Researcher: How does a small helical binder grip a site where charged side chains and exposed backbone lie among aromatic rings? The target is an AAA family ATPase from Oscillospiraceae.

Target sequence: MNHKIIICGGNGAGKSTLGRVLAHKTGWAFRDVEDYYFPKTDPDYLYAVQRTQDEVVSLLYEDLKKNDDIIFASVRGNYSQATAAMFTCAVFLSVPKDIRMKRVRQRAYEKFVDRILAGGDLYEREEAFFDMVEKRSDKTVSDWLETMDIPVIKLDGTEPAEKNAVRIINELMKIKQV

Starting binder: QSALERILEEFLNNIDFILEDYPNTDLDEKELLEIVKEEVKKRLEEEGIKVTPAFEDQLEELFGPEVRAMYAFFMMRQ

Here is the predicted structure of the unmutated complex.
């Protein structure tokens, strides 16, 4: 059976970590929407170049079409009707916002180090991003998933990714038996 | 400095505050462009500048790339 899985959740929920662990266990393709939006080719700043939504939709559509089994990590999946209709299952990965904010800040520090500290050249830009993540509604993911007619596997993203990946595999086997 | 130049500069310097006004909506890139376009039109009309459909297209060409970049930066990082 073809498995076209979207792993959804707020910023910092651990979507890509879980997706990579699942891909390793299954041999399925893995894609992160951030890599579609940001080619990350500029040697000085990984977010310097970005694609438009139309370009991202084209890339996603082709990957969903050419890969029988694929895992896609994204906050939500309503980039186009055509691509949304191709998903066969969603994983909703939930983490409390205070924990997600700590993760988001830590990931930024791992990428940029002193550049995001006070006096660094990325400080103000990254602080603006953190403020936006803090204010961003937690309901947009669940609201989008309610519009979808596909199974939704709800997982606690504070649990280890290895454990959650096994849970996804087990749930997918149950869906297949229906 | 023309009214148009002043309004565009003010708007581009404050795009993150505009996104702040819409934290609970599920905006896509095109919806954000429309919101930006309508706010710029409103400000121009308050200054007495008539905004024709052809002028709207010129406005979108002027600010569109920056709005799309800001959208990706704030909304599409994971």
């Amino acid at each position: 059976m073809n498995h076209k899985i979207i792993i959804c959740g707020g910023n910092g929920a651990g979507k890509s970590t879980l997706g990579r662990v699942l891909a390793h266990k299954t041999g399925w393709a893995f894609r992160d929407v951030e890599d579609y939006y940001f080619p990350k080719t500029d040697p000085d700043y990984l977010y310097a170049v970005q694609r438009t939504q139309d370009e991202v939709v084209s890339l996603l559509y082709e990957d969903l079409k050419k890969n029988d089994d694929i895992i896609f990590a994204s906050v939500r999946g309503n980039y186009s009707q055509a691509t949304a209709a191709m998903f066969t299952c969603a994983v909703f990965l939930s983490v409390p916002k205070d924990i997600r904010m700590k993760r988001v800040r830590q990931r930024a520090y791992e990428k940029f180090v002193d550049r995001i500290l006070a006096g660094g050249d990325l400080y103000e830009r990254e602080e603006a991003f953190f403020d936006m993540v803090e204010k961003r509604s937690d309901k947009t993911v669940s609201d989008w998933l309610e519009t979808m007619d596909i199974p939704v596997i709800k997982l606690d993203g504070t649990e280890p990714a290895e454990k959650n990946a096994v849970r996804i595999i087990n749930e997918l086997m149950k869906i297949k038996q229906v | 400095q023309s009214a148009l130049e002043r309004i565009l500069e003010e708007f581009l310097n404050n795009i993150d505050f505009i996104l702040e006004d819409y934290p609970n909506t599920d905006l896509d890139e095109k919806e954000l462009l429309e919101i930006v376009k309508e706010e710029v039109k409103k400000r121009l009309e308050e200054e007495g500048i008539k905004v024709t459909p052809a002028f709207e297209d010129q406005l979108e060409e002027l600010f569109g790339p920056e709005v799309r970049a800001m959208y990706a930066f704030f909304m599409m990082r994971q």

Modeller: It has to cover nonpolar surface while finding partners for the polar groups it buries. All structures and outcomes here are computed, so the rankings reflect predictions rather than measured affinities.

Researcher: What does F73Y do, in the binder's third helix?

Modeller: F73 rests against target R125 and F129. With tyrosine, predicted affinity is essentially unchanged, and the starting design remains the current lead. The ring keeps both contacts and adds hydrogen bonds to target E126 and the R125 backbone, which may only repay the cost of taking the hydroxyl out of water.

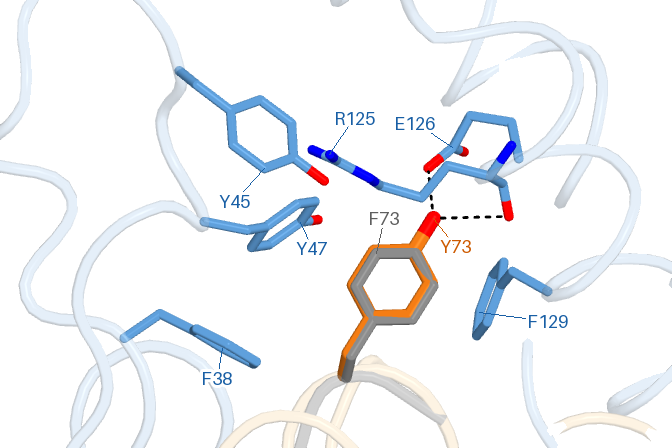
F73Y near target R125, E126 and F129, with the old side chain gray, the new one orange and target residues blue. The close-ups each come from a single predicted structure, whose polar contacts are dashed; the description keeps to bonds found in a majority of the models.

Researcher: And the loop substitutions L27Y and R77F together?

Modeller: L27 grazes target R76. R77 forms a salt bridge with target E126, lies against F38, Y47 and F129, and hydrogen-bonds to N11 through its backbone. The variant ranks far worse and cannot be placed reliably. Losing the salt bridge may matter, but this pair cannot separate the two effects.

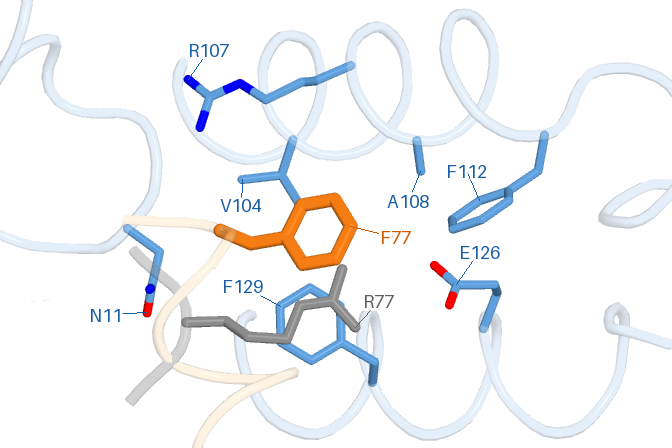
R77F with target N11, E126 and F129.

Researcher: What about E29R, in the second helix?

Modeller: E29 touches target Q53 and hydrogen-bonds to its backbone. Predicted affinity decreases sharply. No dependable binding geometry emerges, though arginine presumably cannot replace glutamate as a hydrogen-bond acceptor.

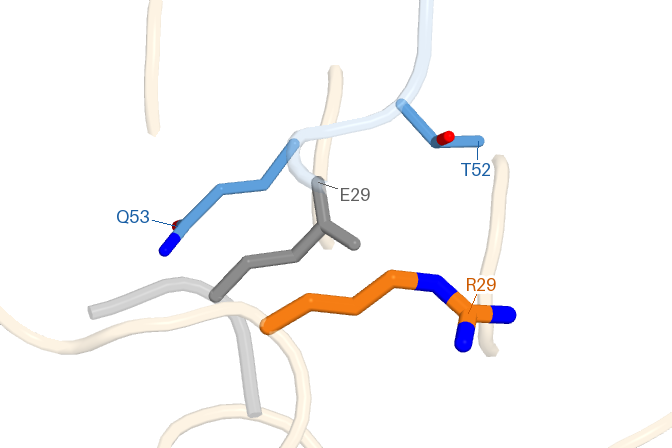
E29R overlaid on the earlier design's pose, beside target T52 and Q53.

Researcher: How does E20S fare, in the first helix?

Modeller: E20 makes a salt bridge with target K135. The variant ranks about level, so it is not kept. Serine scarcely reaches the lysine, suggesting that this ion pair contributes little in the starting design.

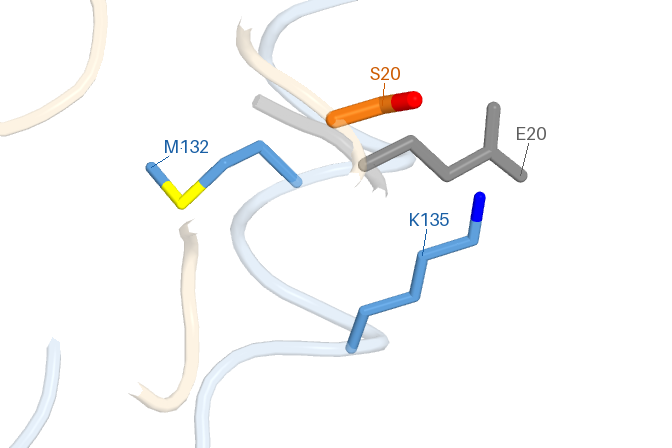
E20S beside target M132 and K135.

Researcher: Suppose the third helix takes A72H and F74Y.

Modeller: A72 sits against target F38 and Q50, and F74 against A128, F129 and M132. The pair is expected to reduce affinity greatly, and its placement is uncertain. Histidine may crowd its neighbours, or the hydroxyl may suit the nonpolar patch poorly.

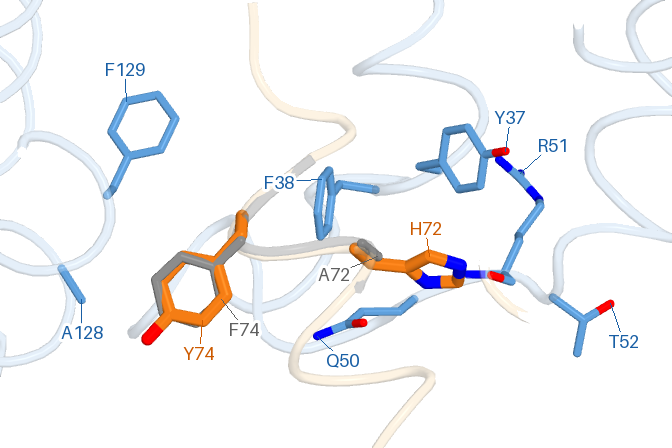
A72H and F74Y with target F38, Q50, A128 and F129.

Researcher: What happens with Q78N, at the binder's C-terminus?

Modeller: Q78 touches target K15, V33 and S74 and hydrogen-bonds to the V75 backbone, while its own backbone bonds to G12, K15, E34 and R107. Predicted affinity increases, making this the current lead. Asparagine keeps the backbone bonds to K15 and E34, and its side chain bonds to target K15, D32 and the A73 backbone. The shorter amide seems to fit this polar pocket better. Contacts shift elsewhere too: binder P23, N24 and T25 gain some, while D26, E29 and M75 lose some.

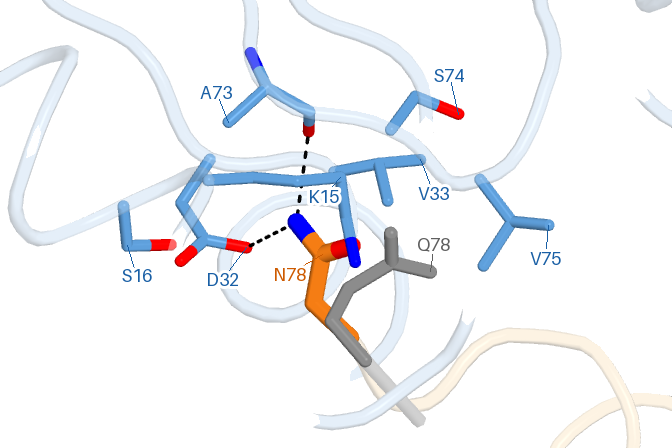
Q78N among target K15, D32, A73 and V75.

Researcher: On that background, what does M76Q do in the binder's tail?

Modeller: M76 lies against target Y37 and Y79. Predicted affinity holds steady, and methionine stays. Glutamine touches both rings and adds a hydrogen bond to Y79, so the position appears to tolerate polarity.

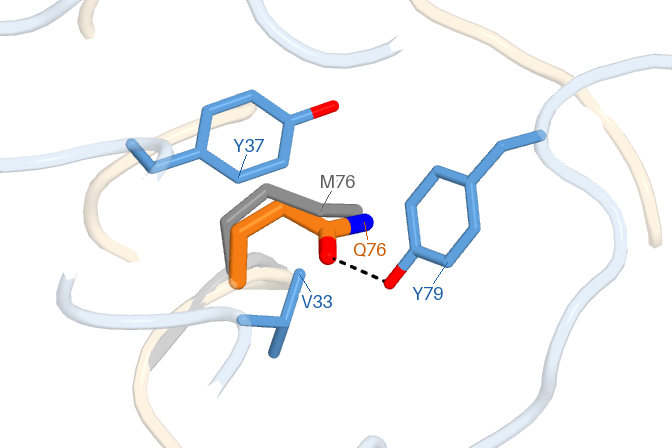
M76Q beside target Y37 and Y79.

Researcher: And K30Q, in the second helix?

Modeller: K30 forms a salt bridge with target D54. This variant ranks worse than the current lead. Glutamine finds no lasting partner, and binder E29 loses its packing against target Q53. The positive charge probably helps hold this helix against the target.

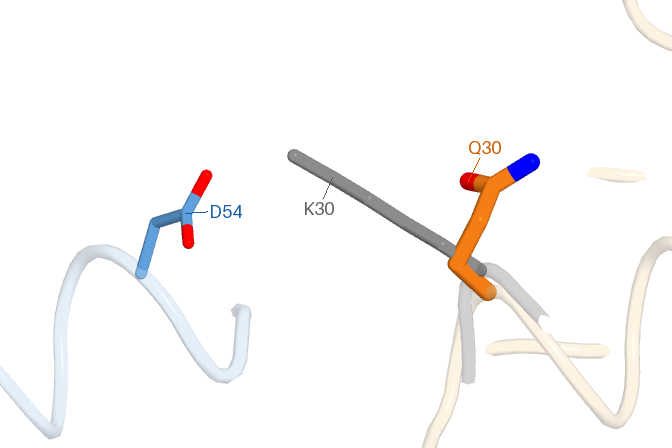
K30Q with target D54.

Researcher: What follows from R77Y, in the tail?

Modeller: In the current lead, R77 pairs with target E126, touches E34, F38, Y47 and F129, and keeps its backbone bond to N11, though the like charge of K111 is close. Predicted affinity decreases steeply with tyrosine, leaving no trustworthy pose. A rigid, neutral ring is probably a poor substitute for a flexible cation here.

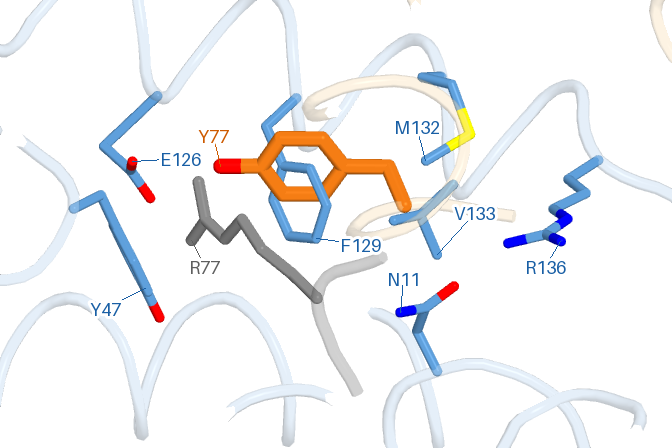
R77Y overlaid on the earlier design's pose, near target Y47, E126 and F129.

Researcher: How about M75Y with R77M?

Modeller: M75, ending the third helix, leans on target R136, and R77 has the contacts just described. The combination ranks far worse. Y75 touches target M132 and bonds to R136 through its backbone. M77 preserves arginine's packing but lacks the salt bridge, and binder N78 loses its side-chain bond to target K15. Missing charge is a plausible cause, although M75Y may contribute.

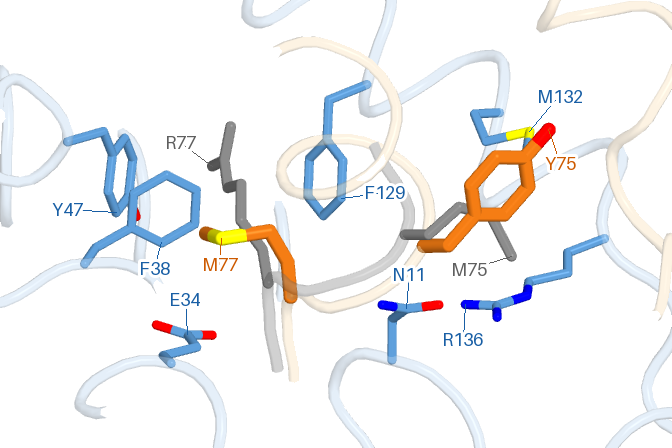
R77M and M75Y with target F38, Y47, F129, M132 and R136.

Researcher: What does K30F give?

Modeller: It replaces the lysine paired with target D54, and is expected to reduce affinity. Phenylalanine makes no persistent target contact. Since both an amide and a ring fall short, the lost charge is the likeliest explanation.

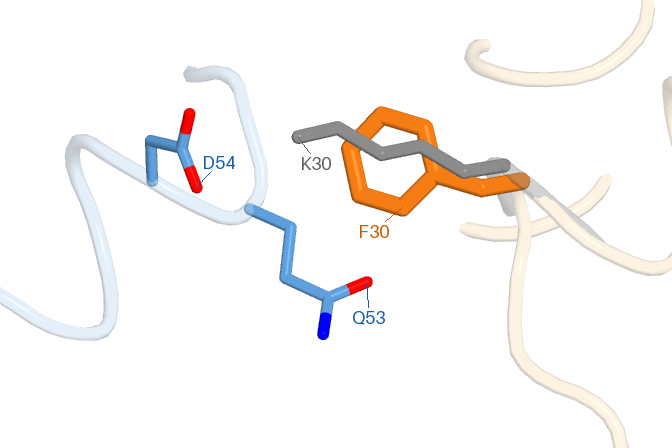
K30F near target Q53 and D54.

Researcher: And R77F by itself?

Modeller: This removes the arginine that reaches target E126 among the aromatic rings. There is a large decrease in predicted affinity, with no reliable placement. R77F therefore suffices to harm the current lead, without L27Y. Every replacement here removes the positive charge, which suggests that packing alone is insufficient.

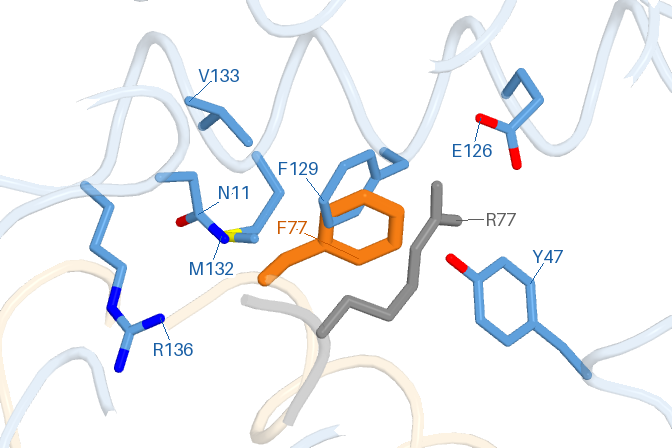
R77F overlaid on the earlier design's pose, near target Y47, E126 and F129.

Researcher: What about D26P, in the loop after the first helix?

Modeller: In the current lead, D26 only brushes the target's R76 and N78. The variant ranks worse. Proline brushes the same residues, so the contacts do not explain it. It may constrain the loop or remove a loose attraction to target R76.

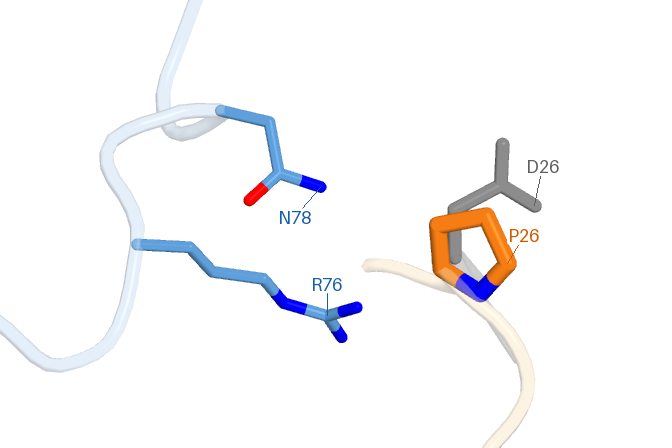
D26P beside target R76 and N78.

Researcher: How do P23V and M76H do together?

Modeller: P23, in that same loop, touches target M132 and R136, while M76 meets target Y37 and Y79. Predicted affinity increases greatly, and both substitutions join Q78N in the current lead. Valine keeps proline's contacts and adds target K135. Histidine stays against both tyrosines and hydrogen-bonds to Y37. Binder E20 also regains its salt bridge with K135. A better-seated loop, the new hydrogen bond or both could be responsible, as neither substitution appears alone.

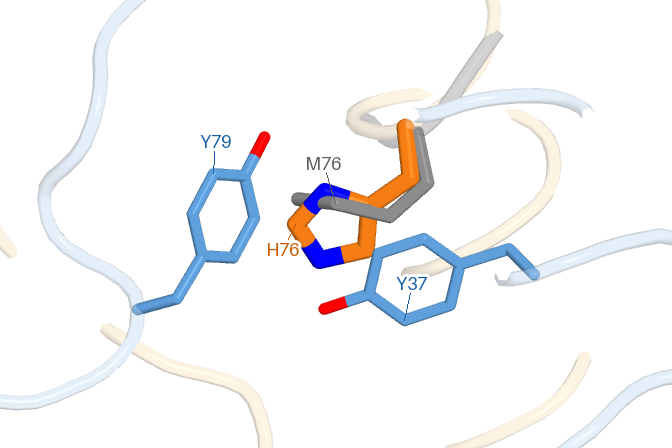
M76H beside target Y37 and Y79.

Researcher: What does P65N change, in the third helix?

Modeller: P65 has no sustained contact with the target. The ranking barely moves, so proline is retained. Asparagine has no such contact either, which probably explains the indifference.

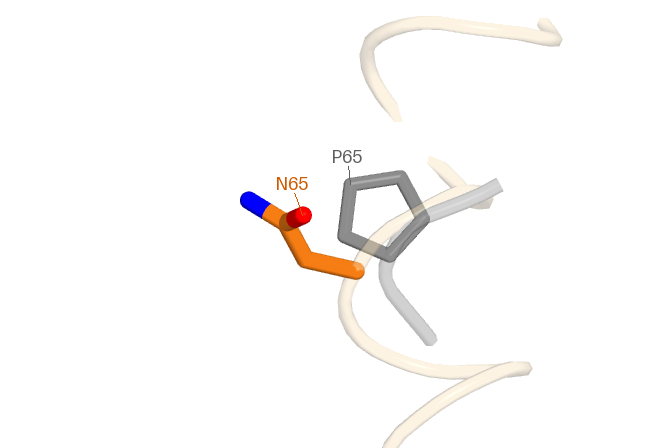
P65N, with no target residue close enough to draw.

Researcher: And E20S combined with Y71F?

Modeller: E20 now lies against target K135 and forms a salt bridge with it, while Y71, in the third helix, has no stable target contact. The pair is expected to reduce affinity substantially. Serine hydrogen-bonds to K135, and F71 gains no target partner. Binder N24 loses contact with target T140, and binder T25 its backbone bond to target R76. E20S was neutral in the starting design, but that does not convict Y71F, because the salt bridge may matter more on this background.

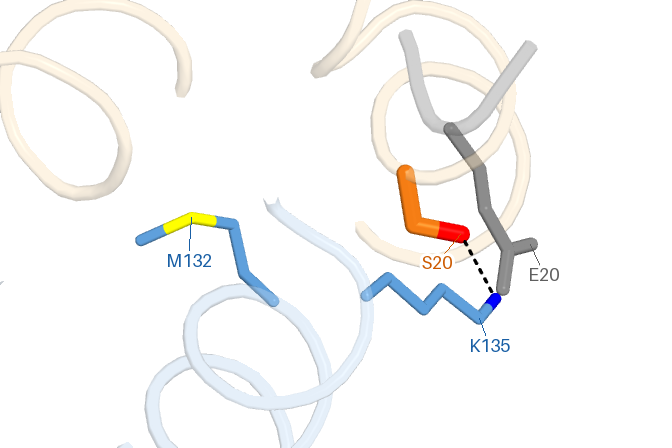
E20S near target M132 and K135.

Researcher: Which design ranks best overall?

Modeller: The one carrying P23V, M76H and Q78N. It ranks far better than the start, and its interface is confidently predicted.

Its sequence: QSALERILEEFLNNIDFILEDYVNTDLDEKELLEIVKEEVKKRLEEEGIKVTPAFEDQLEELFGPEVRAMYAFFMHRN

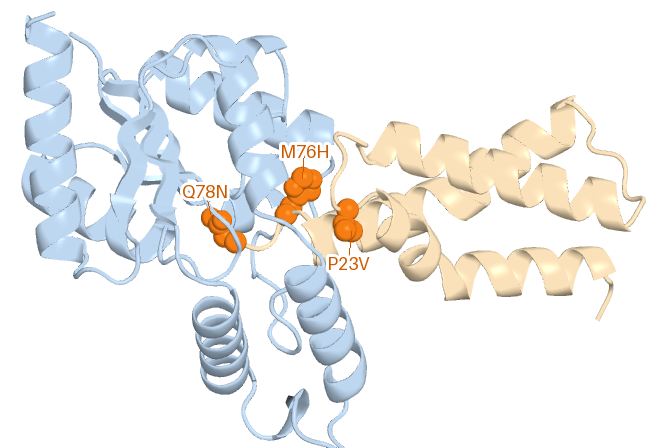
The whole final complex, with the target pale blue, the binder pale orange and the side chains changed by P23V, M76H and Q78N as orange spheres.

Researcher: So what does this target want from a binder?

Modeller: The predictions favor a closely fitted tail. That means arginine at binder position 77, reaching target E126 among aromatic rings, and a short amide at 78 for target K15, D32 and the A73 backbone. Position 76 lies against two target tyrosines and accepts polarity, with histidine favored in combination with valine at 23. Binder F73 and F74 cover the patch around target F129, and 73 also tolerates tyrosine.

Away from the tail, the best model sets binder residues 23 to 26 against target M132, K135 to S137, T140 and R76. The predictions also favor keeping binder D26, E29 and a positive charge at 30. They disfavor neutral replacements at 77 or 30, arginine at 29, proline at 26, and the pairs A72H with F74Y and E20S with Y71F. An extra hydrogen bond, as with F73Y or M76Q, need not raise predicted affinity.